Substitutions in a minibinder against a PadR domain protein

Target, transcription regulator PadR N-terminal domain-containing protein: MDTEPHLKKFQKELAAGTVSLVLLAVLARSDEPLYGYQIAKRLEQTGDPLLGGRQSALYPVLRNLSAAGLAESHVEPSVAGPPRRYYRITALGRAVLDAWLATWNTTRDTVDSVLKGLPK

Starting binder, 87 residues: GKMTKRELIEDAIEELKKMDSPEAKEVAKELEAALENDDEKRERKAVELLWKLVKKEKNDKALDLLNMLYDNFRDEVKDFAKEIFKQ

A model of the two together, with the target as the first chain:
């Protein structure tokens, strides 16, 4: 019984549909701009199926959020290492996050309603 | 969850090979060598070449990979790298 390829595919699809929501929320909860490593660490603390075991998957999503105007970034030199690109949520990003949360809540309720009654 | 140094370097190698750049392929080659030999000299070379890629092409993707890897390099390589970053 080979369920592993189907599970891996499902996990990838869930991540693709949710990672932008989670990343934008991470930025919104932070009082300070964050660079990619810091964002990855926060995602690891919440259990990490979203990156699919590849930390580099974070960066295309951050670039897409920035291109859409939902986040913005700046590069700062660092005494302790290389220059770092820091991200912060924009005012548009906060408004979009609110709308995404409403959509997520509806989606979660719909999915749970359909799944109700399946054996545990 | 927590990625090992080896896994992070393998992740970076895959991303570098996707770049359409002879310089990025050179960095990937040095990172591969560093994994095989656990070699400080290879790590130094990889950091040096990756930094050149960041500067030459103003390559945000290369900068992201450097930031992903940096804290996992050995201390001697980090000390060397700090002097390179000033250039």
């Amino acid at each position: 019984m080979d369920t592993e390829p189907h599970l891996k595919k499902f996990q990838k699809e869930l991540a693709a549909g949710t990672v932008s929501l989670v990343l934008l929320a991470v930025l919104a909860r932070s009082d300070e701009p964050l660079y990619g490593y810091q964002i990855a660490k926060r995602l690891e603390q919440t259990g990490d199926p979203l990156l699919g075991g590849r930390q580099s998957a974070l960066y295309p999503v951050l670039r897409n959020l920035s291109a859409a105007g939902l986040a913005e970034s700046h590069v700062e030199p660092s005494v302790a290492g290389p220059p770092r690109r820091y991200y912060r949520i924009t005012a548009l990003g906060r408004a979009v996050l609110d709308a995404w949360l409403a959509t997520w809540n509806t989606t979660r309720d719909t999915v749970d309603s359909v799944l109700k009654g399946l054996p545990k | 969850g927590k990625m090992t140094k080896r896994e992070l370097i393998e992740d970076a190698i895959e991303e570098l090979k996707k770049m359409d750049s002879p310089e990025a392929k050179e960095v990937a080659k040095e990172l591969e060598a560093a994994l095989e030999n656990d070699d400080e000299k290879r790590e130094r070379k990889a950091v040096e070449l990756l930094w050149k890629l960041v500067k030459k092409e103003k390559n945000d993707k290369a900068l992201d990979l450097l930031n992903m890897l940096y804290d996992n390099f050995r201390d001697e390589v980090k000390d060397f790298a700090k002097e390179i970053f000033k250039q």

The site on the target spans a polar patch at Arg54, Gln55 and Ser56, a helical face bearing Tyr59 and Arg63, and a loop from Ala80 to Pro83 that leads into Arg84 and Arg85. The binder meets the polar patch mainly with helix 1 and the rest mainly with helix 4. All structures and effects on binding are computed rather than measured, and may be mistaken.

Step 1. W51K/F85M replaces two aromatic binder residues: Trp51, which rests against target Pro83, and Phe85, which covers target Gly81 and Pro82. The predicted effect is negative. Lys51 makes no lasting contact, and Met85 lies against target Ala80. The proline-rich loop may prefer rings, although the two substitutions are not separated.

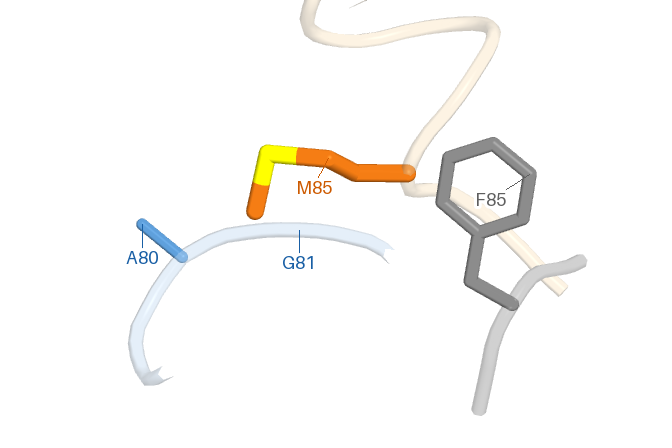
F85M near target Ala80 and Gly81, with the old binder overlaid on the new pose, the old side chain gray, the new one orange and target residues blue. In every panel, a dashed line is a polar contact in that particular model; some don't hold up in repeat predictions, and the text doesn't count them.

Step 2. Y70F/K86G alters binder Tyr70, which lies on target Gly81 and Pro82, and Lys86, a loop residue with no stable contact. The result is a better predicted binder and becomes the running best. Phe70 keeps both contacts and Gly86 grazes target Val79. Binder Asp71 and Asn72 now reach target Tyr37, and Asp71 forms a salt bridge with target Arg84. This broader interface may explain the gain, which cannot be assigned to either substitution.

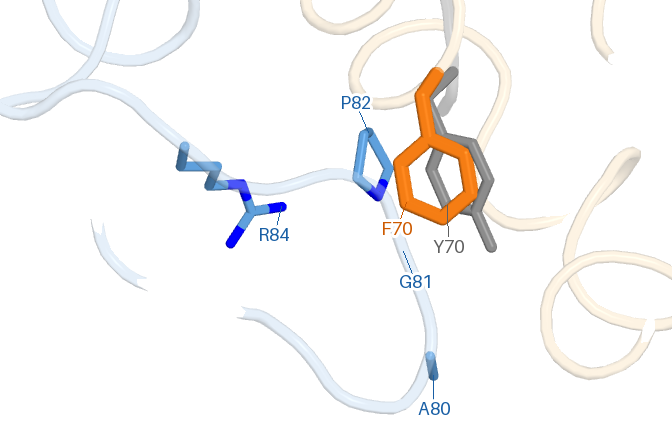
Y70F beside target Ala80, Gly81, Pro82 and Arg84.

Step 3. F70L exchanges the ring over target Gly81 and Pro82 for a branched side chain. It is predicted to be very harmful. Leu70 meets target Ala80 instead and the binder shifts, suggesting that a flat ring helps seat helix 4 on the loop.

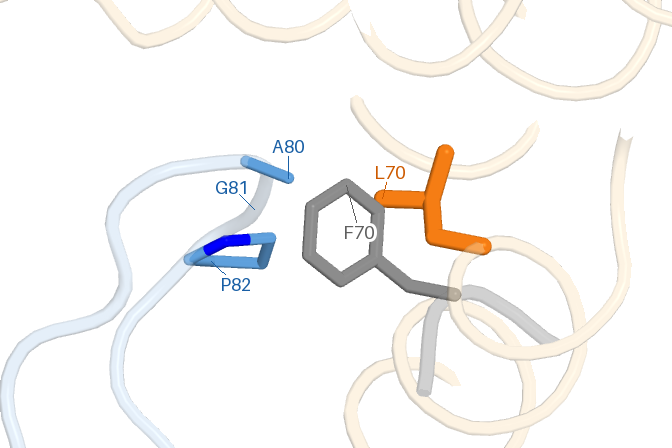
F70L with target Ala80, Gly81 and Pro82, the old binder overlaid on the new pose.

Step 4. D11V replaces a helix 1 aspartate that pairs with target Arg54 and hydrogen-bonds to target Ser56 and the backbone of Gln55 and Ser56. The variant is a poorer predicted binder. Val11 only brushes Ser56, and its inability to accept hydrogen bonds or offset the arginine's charge is the likely cost.

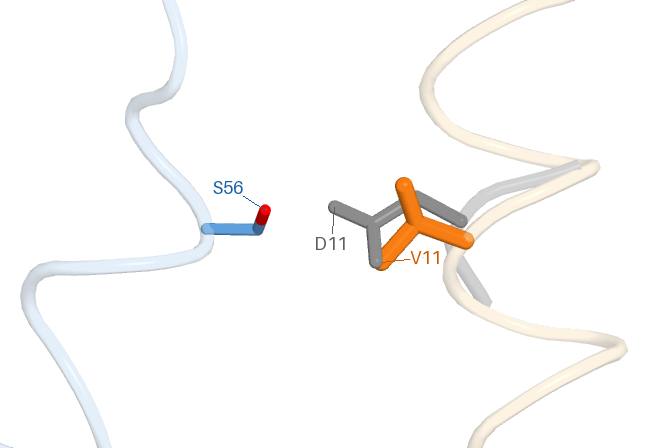
D11V next to target Ser56, the old binder overlaid on the new pose.

Step 5. D64G removes a helix 4 side chain that leans on target Tyr59 and forms a salt bridge with target Arg63. The predicted effect is strongly negative. Gly64 hardly reaches Tyr59, the binder moves, and its Asp71 loses target Tyr37 and Arg84. Asp64 probably acts as an anchor, and glycine may also loosen the helix.

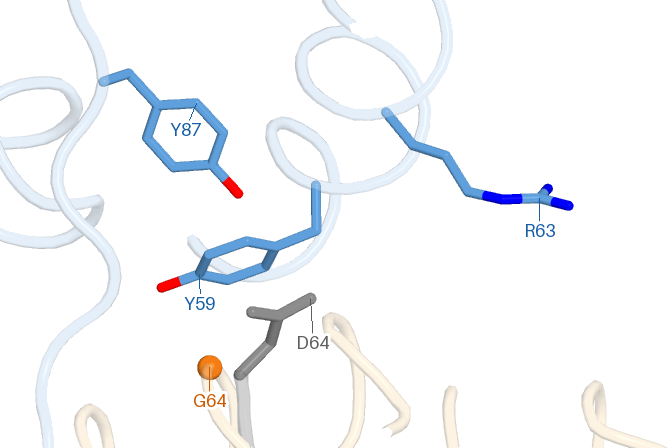
D64G with target Tyr59, Arg63 and Tyr87.

Step 6. N72Y changes a helix 4 asparagine that touches target Tyr37 and hydrogen-bonds to target Gln55. The substitution is predicted to be harmful. Tyr72 retains the Tyr37 contact but not the hydrogen bond, for which a larger surface apparently does not compensate.

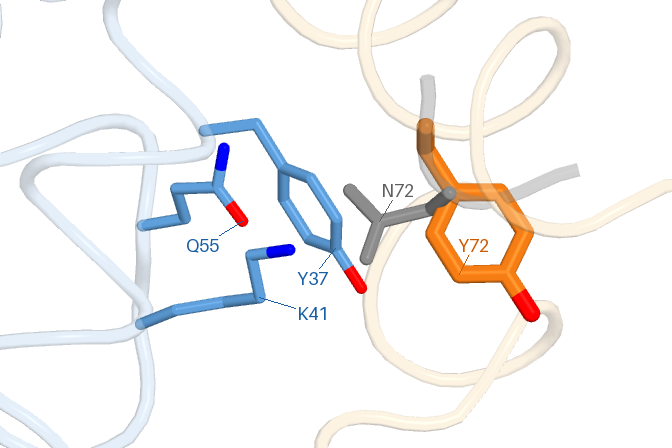
N72Y among target Tyr37, Lys41 and Gln55.

Step 7. E14D/M68Y shortens binder Glu14, a helix 1 partner of target Arg54, and enlarges binder Met68, which sits against target Gln55, Ser56 and Tyr59. This gives a much poorer predicted binder. Asp14 scarcely reaches Arg54. Tyr68 keeps the same neighbors, but binder Asp11 loses its hydrogen bond to target Gln55 and binder Asp71 its salt bridge. Shorter reach, added bulk or both could be responsible.

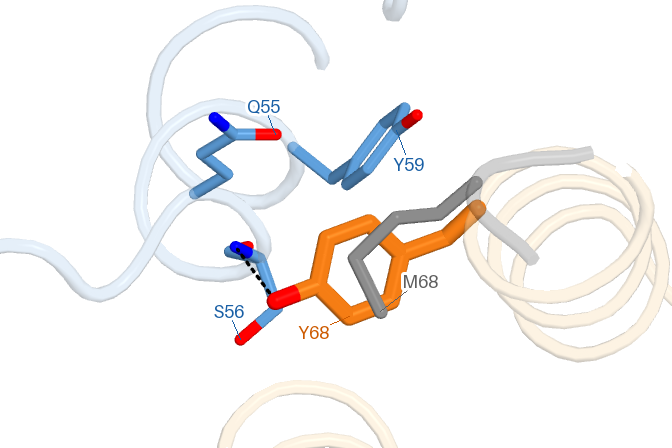
M68Y against target Gln55, Ser56 and Tyr59.

Step 8. F85L replaces the ring at the end of helix 4 that covers target Gly81 and Pro82. Its predicted effect is negative. Leu85 touches the same residues, so the contacts do not explain the loss, though a flat ring may fit this surface more closely.

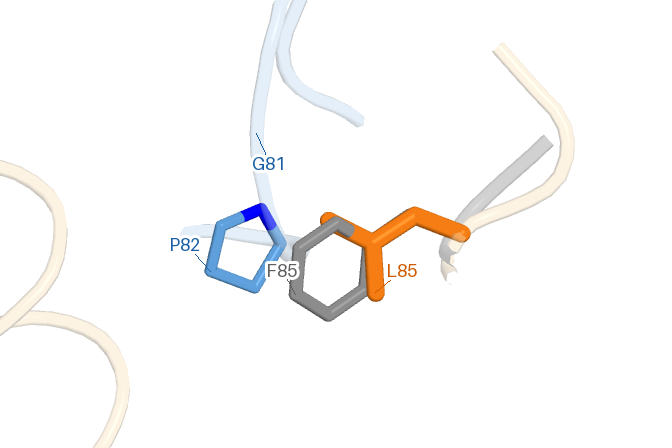
F85L over target Gly81 and Pro82.

Step 9. N67T/N72I alters binder Asn67, which hydrogen-bonds to the backbone of target Pro83 and touches target Arg84, and binder Asn72, the partner of target Tyr37 and Gln55. The pair is predicted to be very harmful. Thr67 keeps only Arg84, and Ile72 has no persistent contact. The lost hydrogen bonds are a plausible cause, and both new residues are β-branched, which can strain a helix.

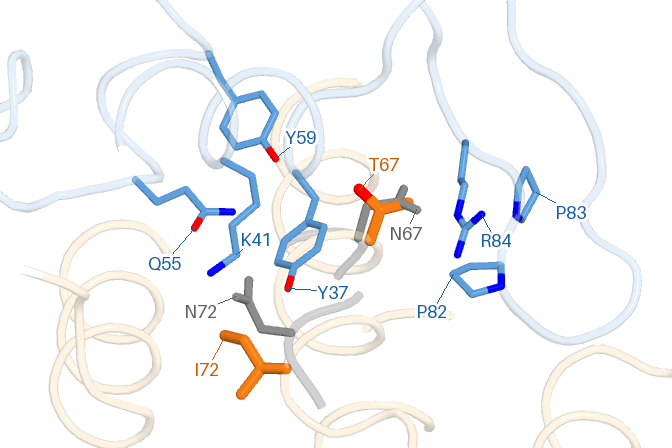
N67T/N72I with target Tyr37, Gln55, Pro83, Arg84 and neighbors.

Step 10. D11A trims the binder carboxylate that engages target Arg54, Gln55 and Ser56 to a methyl group. A poorer predicted binder results. Ala11 makes only glancing contact with Arg54 and Ser56, and the pose changes. As with valine, the missing polar network seems to be the problem.

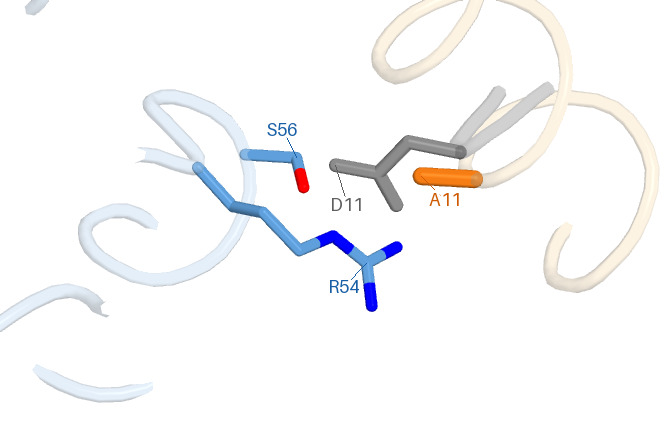
D11A near target Arg54 and Ser56, the old binder overlaid on the new pose.

Step 11. L65E puts a charge in place of a helix 4 leucine that just grazes target Ser56. The predicted effect is strongly negative. The complex cannot be modelled reliably, so the new contacts are unknown. Leu65 may support the binder's own hydrophobic packing, which glutamate would disturb.

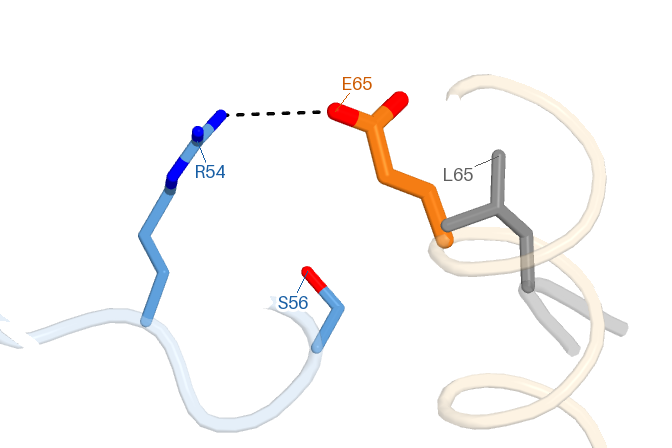
L65E with target Arg54 and Ser56.

Step 12. D64Y/F85Y places tyrosines at binder Asp64, which contacts target Tyr59 and Arg63, and binder Phe85, which lies on target Gly81 and Pro82. The variant is a far poorer predicted binder. Tyr64 touches target Gly36, Ser56 and Tyr59 and hydrogen-bonds to the Gln55 backbone, but has no salt bridge. Tyr85 keeps its loop contacts. The lost charge pair may outweigh the additions, although neither substitution is tested alone.

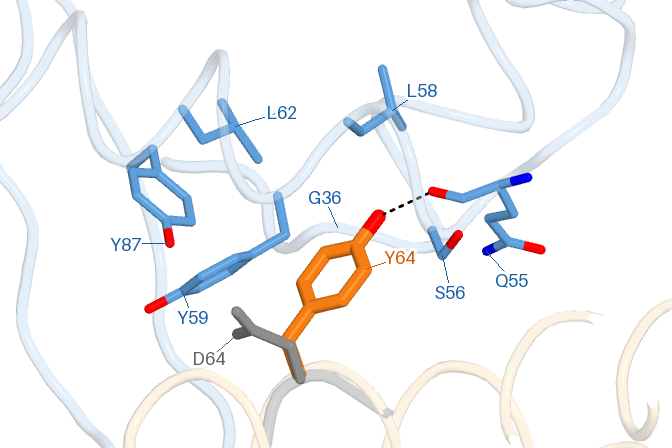
D64Y among target Gly36, Gln55, Ser56, Tyr59 and neighbors.

Step 13. N72D turns the binder amide beside target Tyr37 and Gln55 into a carboxylate of similar size. It is predicted to be very harmful. Asp72 still touches Tyr37 but, like tyrosine and isoleucine here, lacks the Gln55 hydrogen bond. A charge in this environment may add a further penalty.

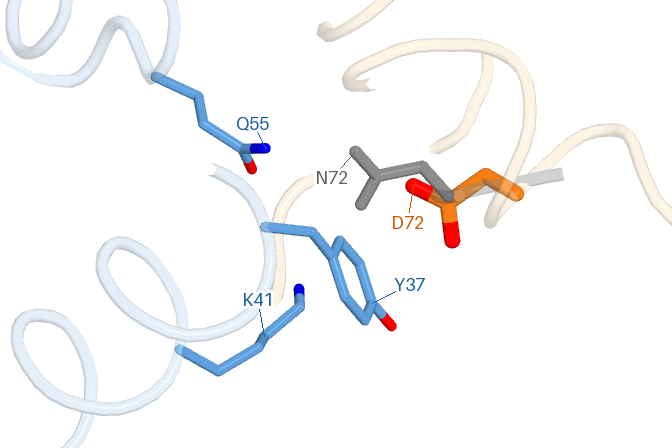
N72D beside target Tyr37, Lys41 and Gln55.

Step 14. D64E/D71L lengthens binder Asp64, the partner of target Tyr59 and Arg63, and replaces binder Asp71, which touches target Tyr35 and Tyr37 and pairs with Arg84. The predicted effect is strongly negative. Glu64 keeps only Tyr59 and Leu71 only Tyr37, while binder Asn72 loses its contacts. Both salt bridges disappear, suggesting that placement matters as well as charge, though each substitution's share is unknown.

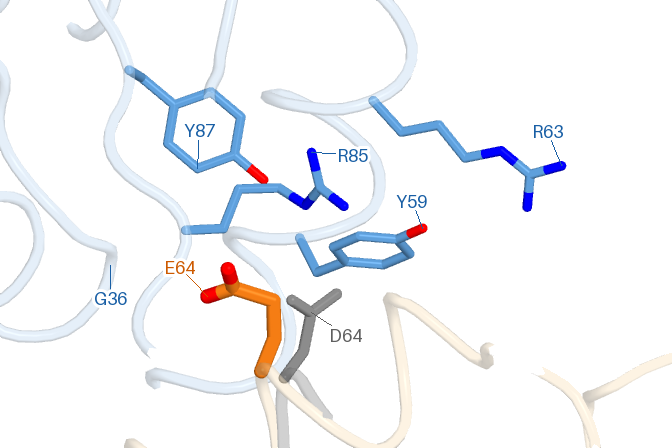
D64E with target Tyr59, Arg63 and neighbors.

Step 15. N67M replaces the binder amide that bonds to the backbone of target Pro83 and rests on target Arg84. The result is a much poorer predicted binder. Met67 spreads over target Pro83, Arg84 and Arg85 without that hydrogen bond, which appears to be worth more than the extra surface.

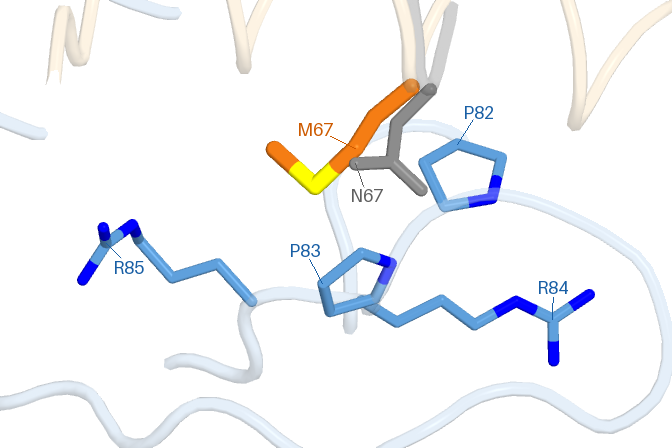
N67M along target Pro82, Pro83, Arg84 and Arg85.

Step 16. K61E reverses the charge of a helix 4 lysine lying against target Arg63. The substitution is predicted to be helpful and joins the running best. Glu61 forms a salt bridge with Arg63, presumably turning repulsion into attraction.

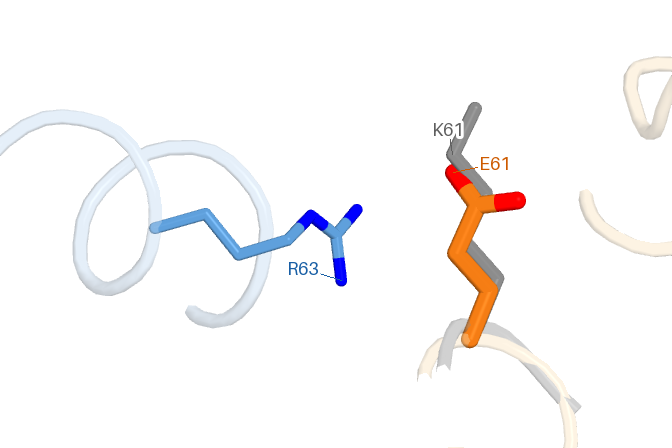
K61E facing target Arg63.

Step 17. F70Y restores the hydroxyl to the binder ring over target Gly81 and Pro82. It is predicted to be harmless but of no clear benefit, and the running best keeps Phe70. Tyr70 stays on Pro82. Either ring seems to serve, hinting that the gain in step 2 owed little to removing the hydroxyl.

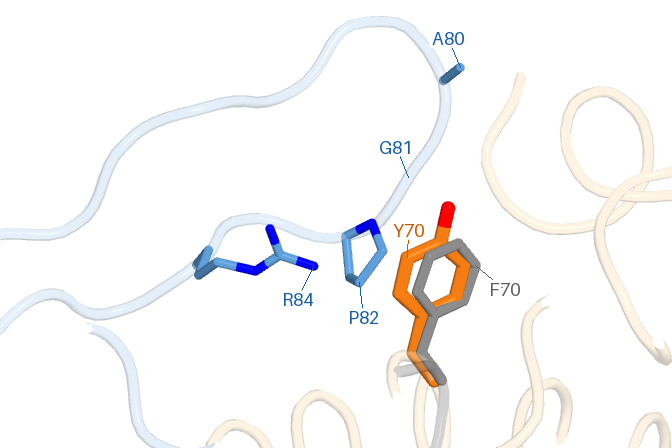
F70Y beside target Ala80, Gly81, Pro82 and Arg84.

Step 18. L63F enlarges a helix 4 leucine that touches target Val75. The variant is a better predicted binder and becomes the running best. Phe63 lies against target Pro83 and Arg84, while binder Asp60 and Glu61 lose their salt bridges to target Arg85 and Arg63, respectively. The ring's packing apparently outweighs those losses.

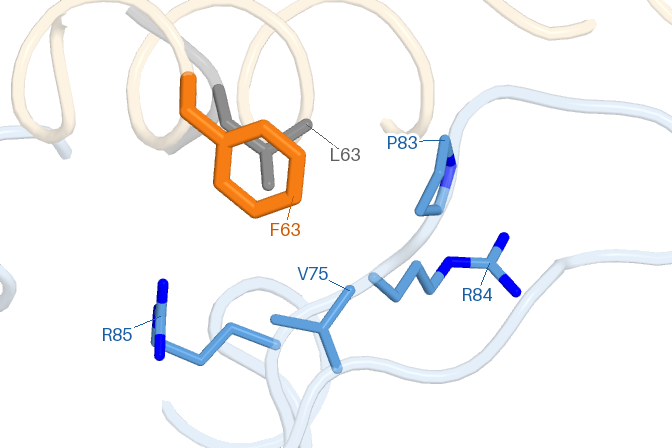
L63F among target Val75, Pro83, Arg84 and Arg85.

The overall best design carries K61E/L63F/Y70F/K86G. It is a far better predicted binder than the starting design, and its interface is modelled with confidence.

Final binder: GKMTKRELIEDAIEELKKMDSPEAKEVAKELEAALENDDEKRERKAVELLWKLVKKEKNDEAFDLLNMLFDNFRDEVKDFAKEIFGQ

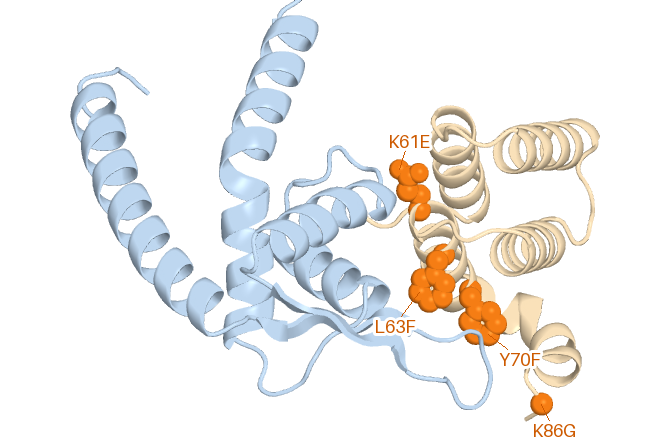
The final complex, with the target pale blue, the binder pale orange and side chains that differ from the start as orange spheres.

The predictions favor a binder that offers short carboxylates to the target's arginines: Asp11 for target Arg54 and the adjacent backbone, Asp64 for target Arg63, and probably Asp71 for target Arg84. They also prefer glutamate to lysine at binder position 61, although its salt bridge is absent from the final model. Asparagines suit binder positions 67 and 72, where they hydrogen-bond to the target's Pro83 backbone and Gln55. Along the target's proline-rich loop, aromatic rings are favored at binder positions 63, 70 and 85.

The substitutions to avoid, by these predictions, are those that trade a hydrogen bond or salt bridge at binder position 11, 64, 67 or 72 for bulk or empty space, replace the loop-facing rings with aliphatic side chains, or put an acid in place of Leu65 or Asn72.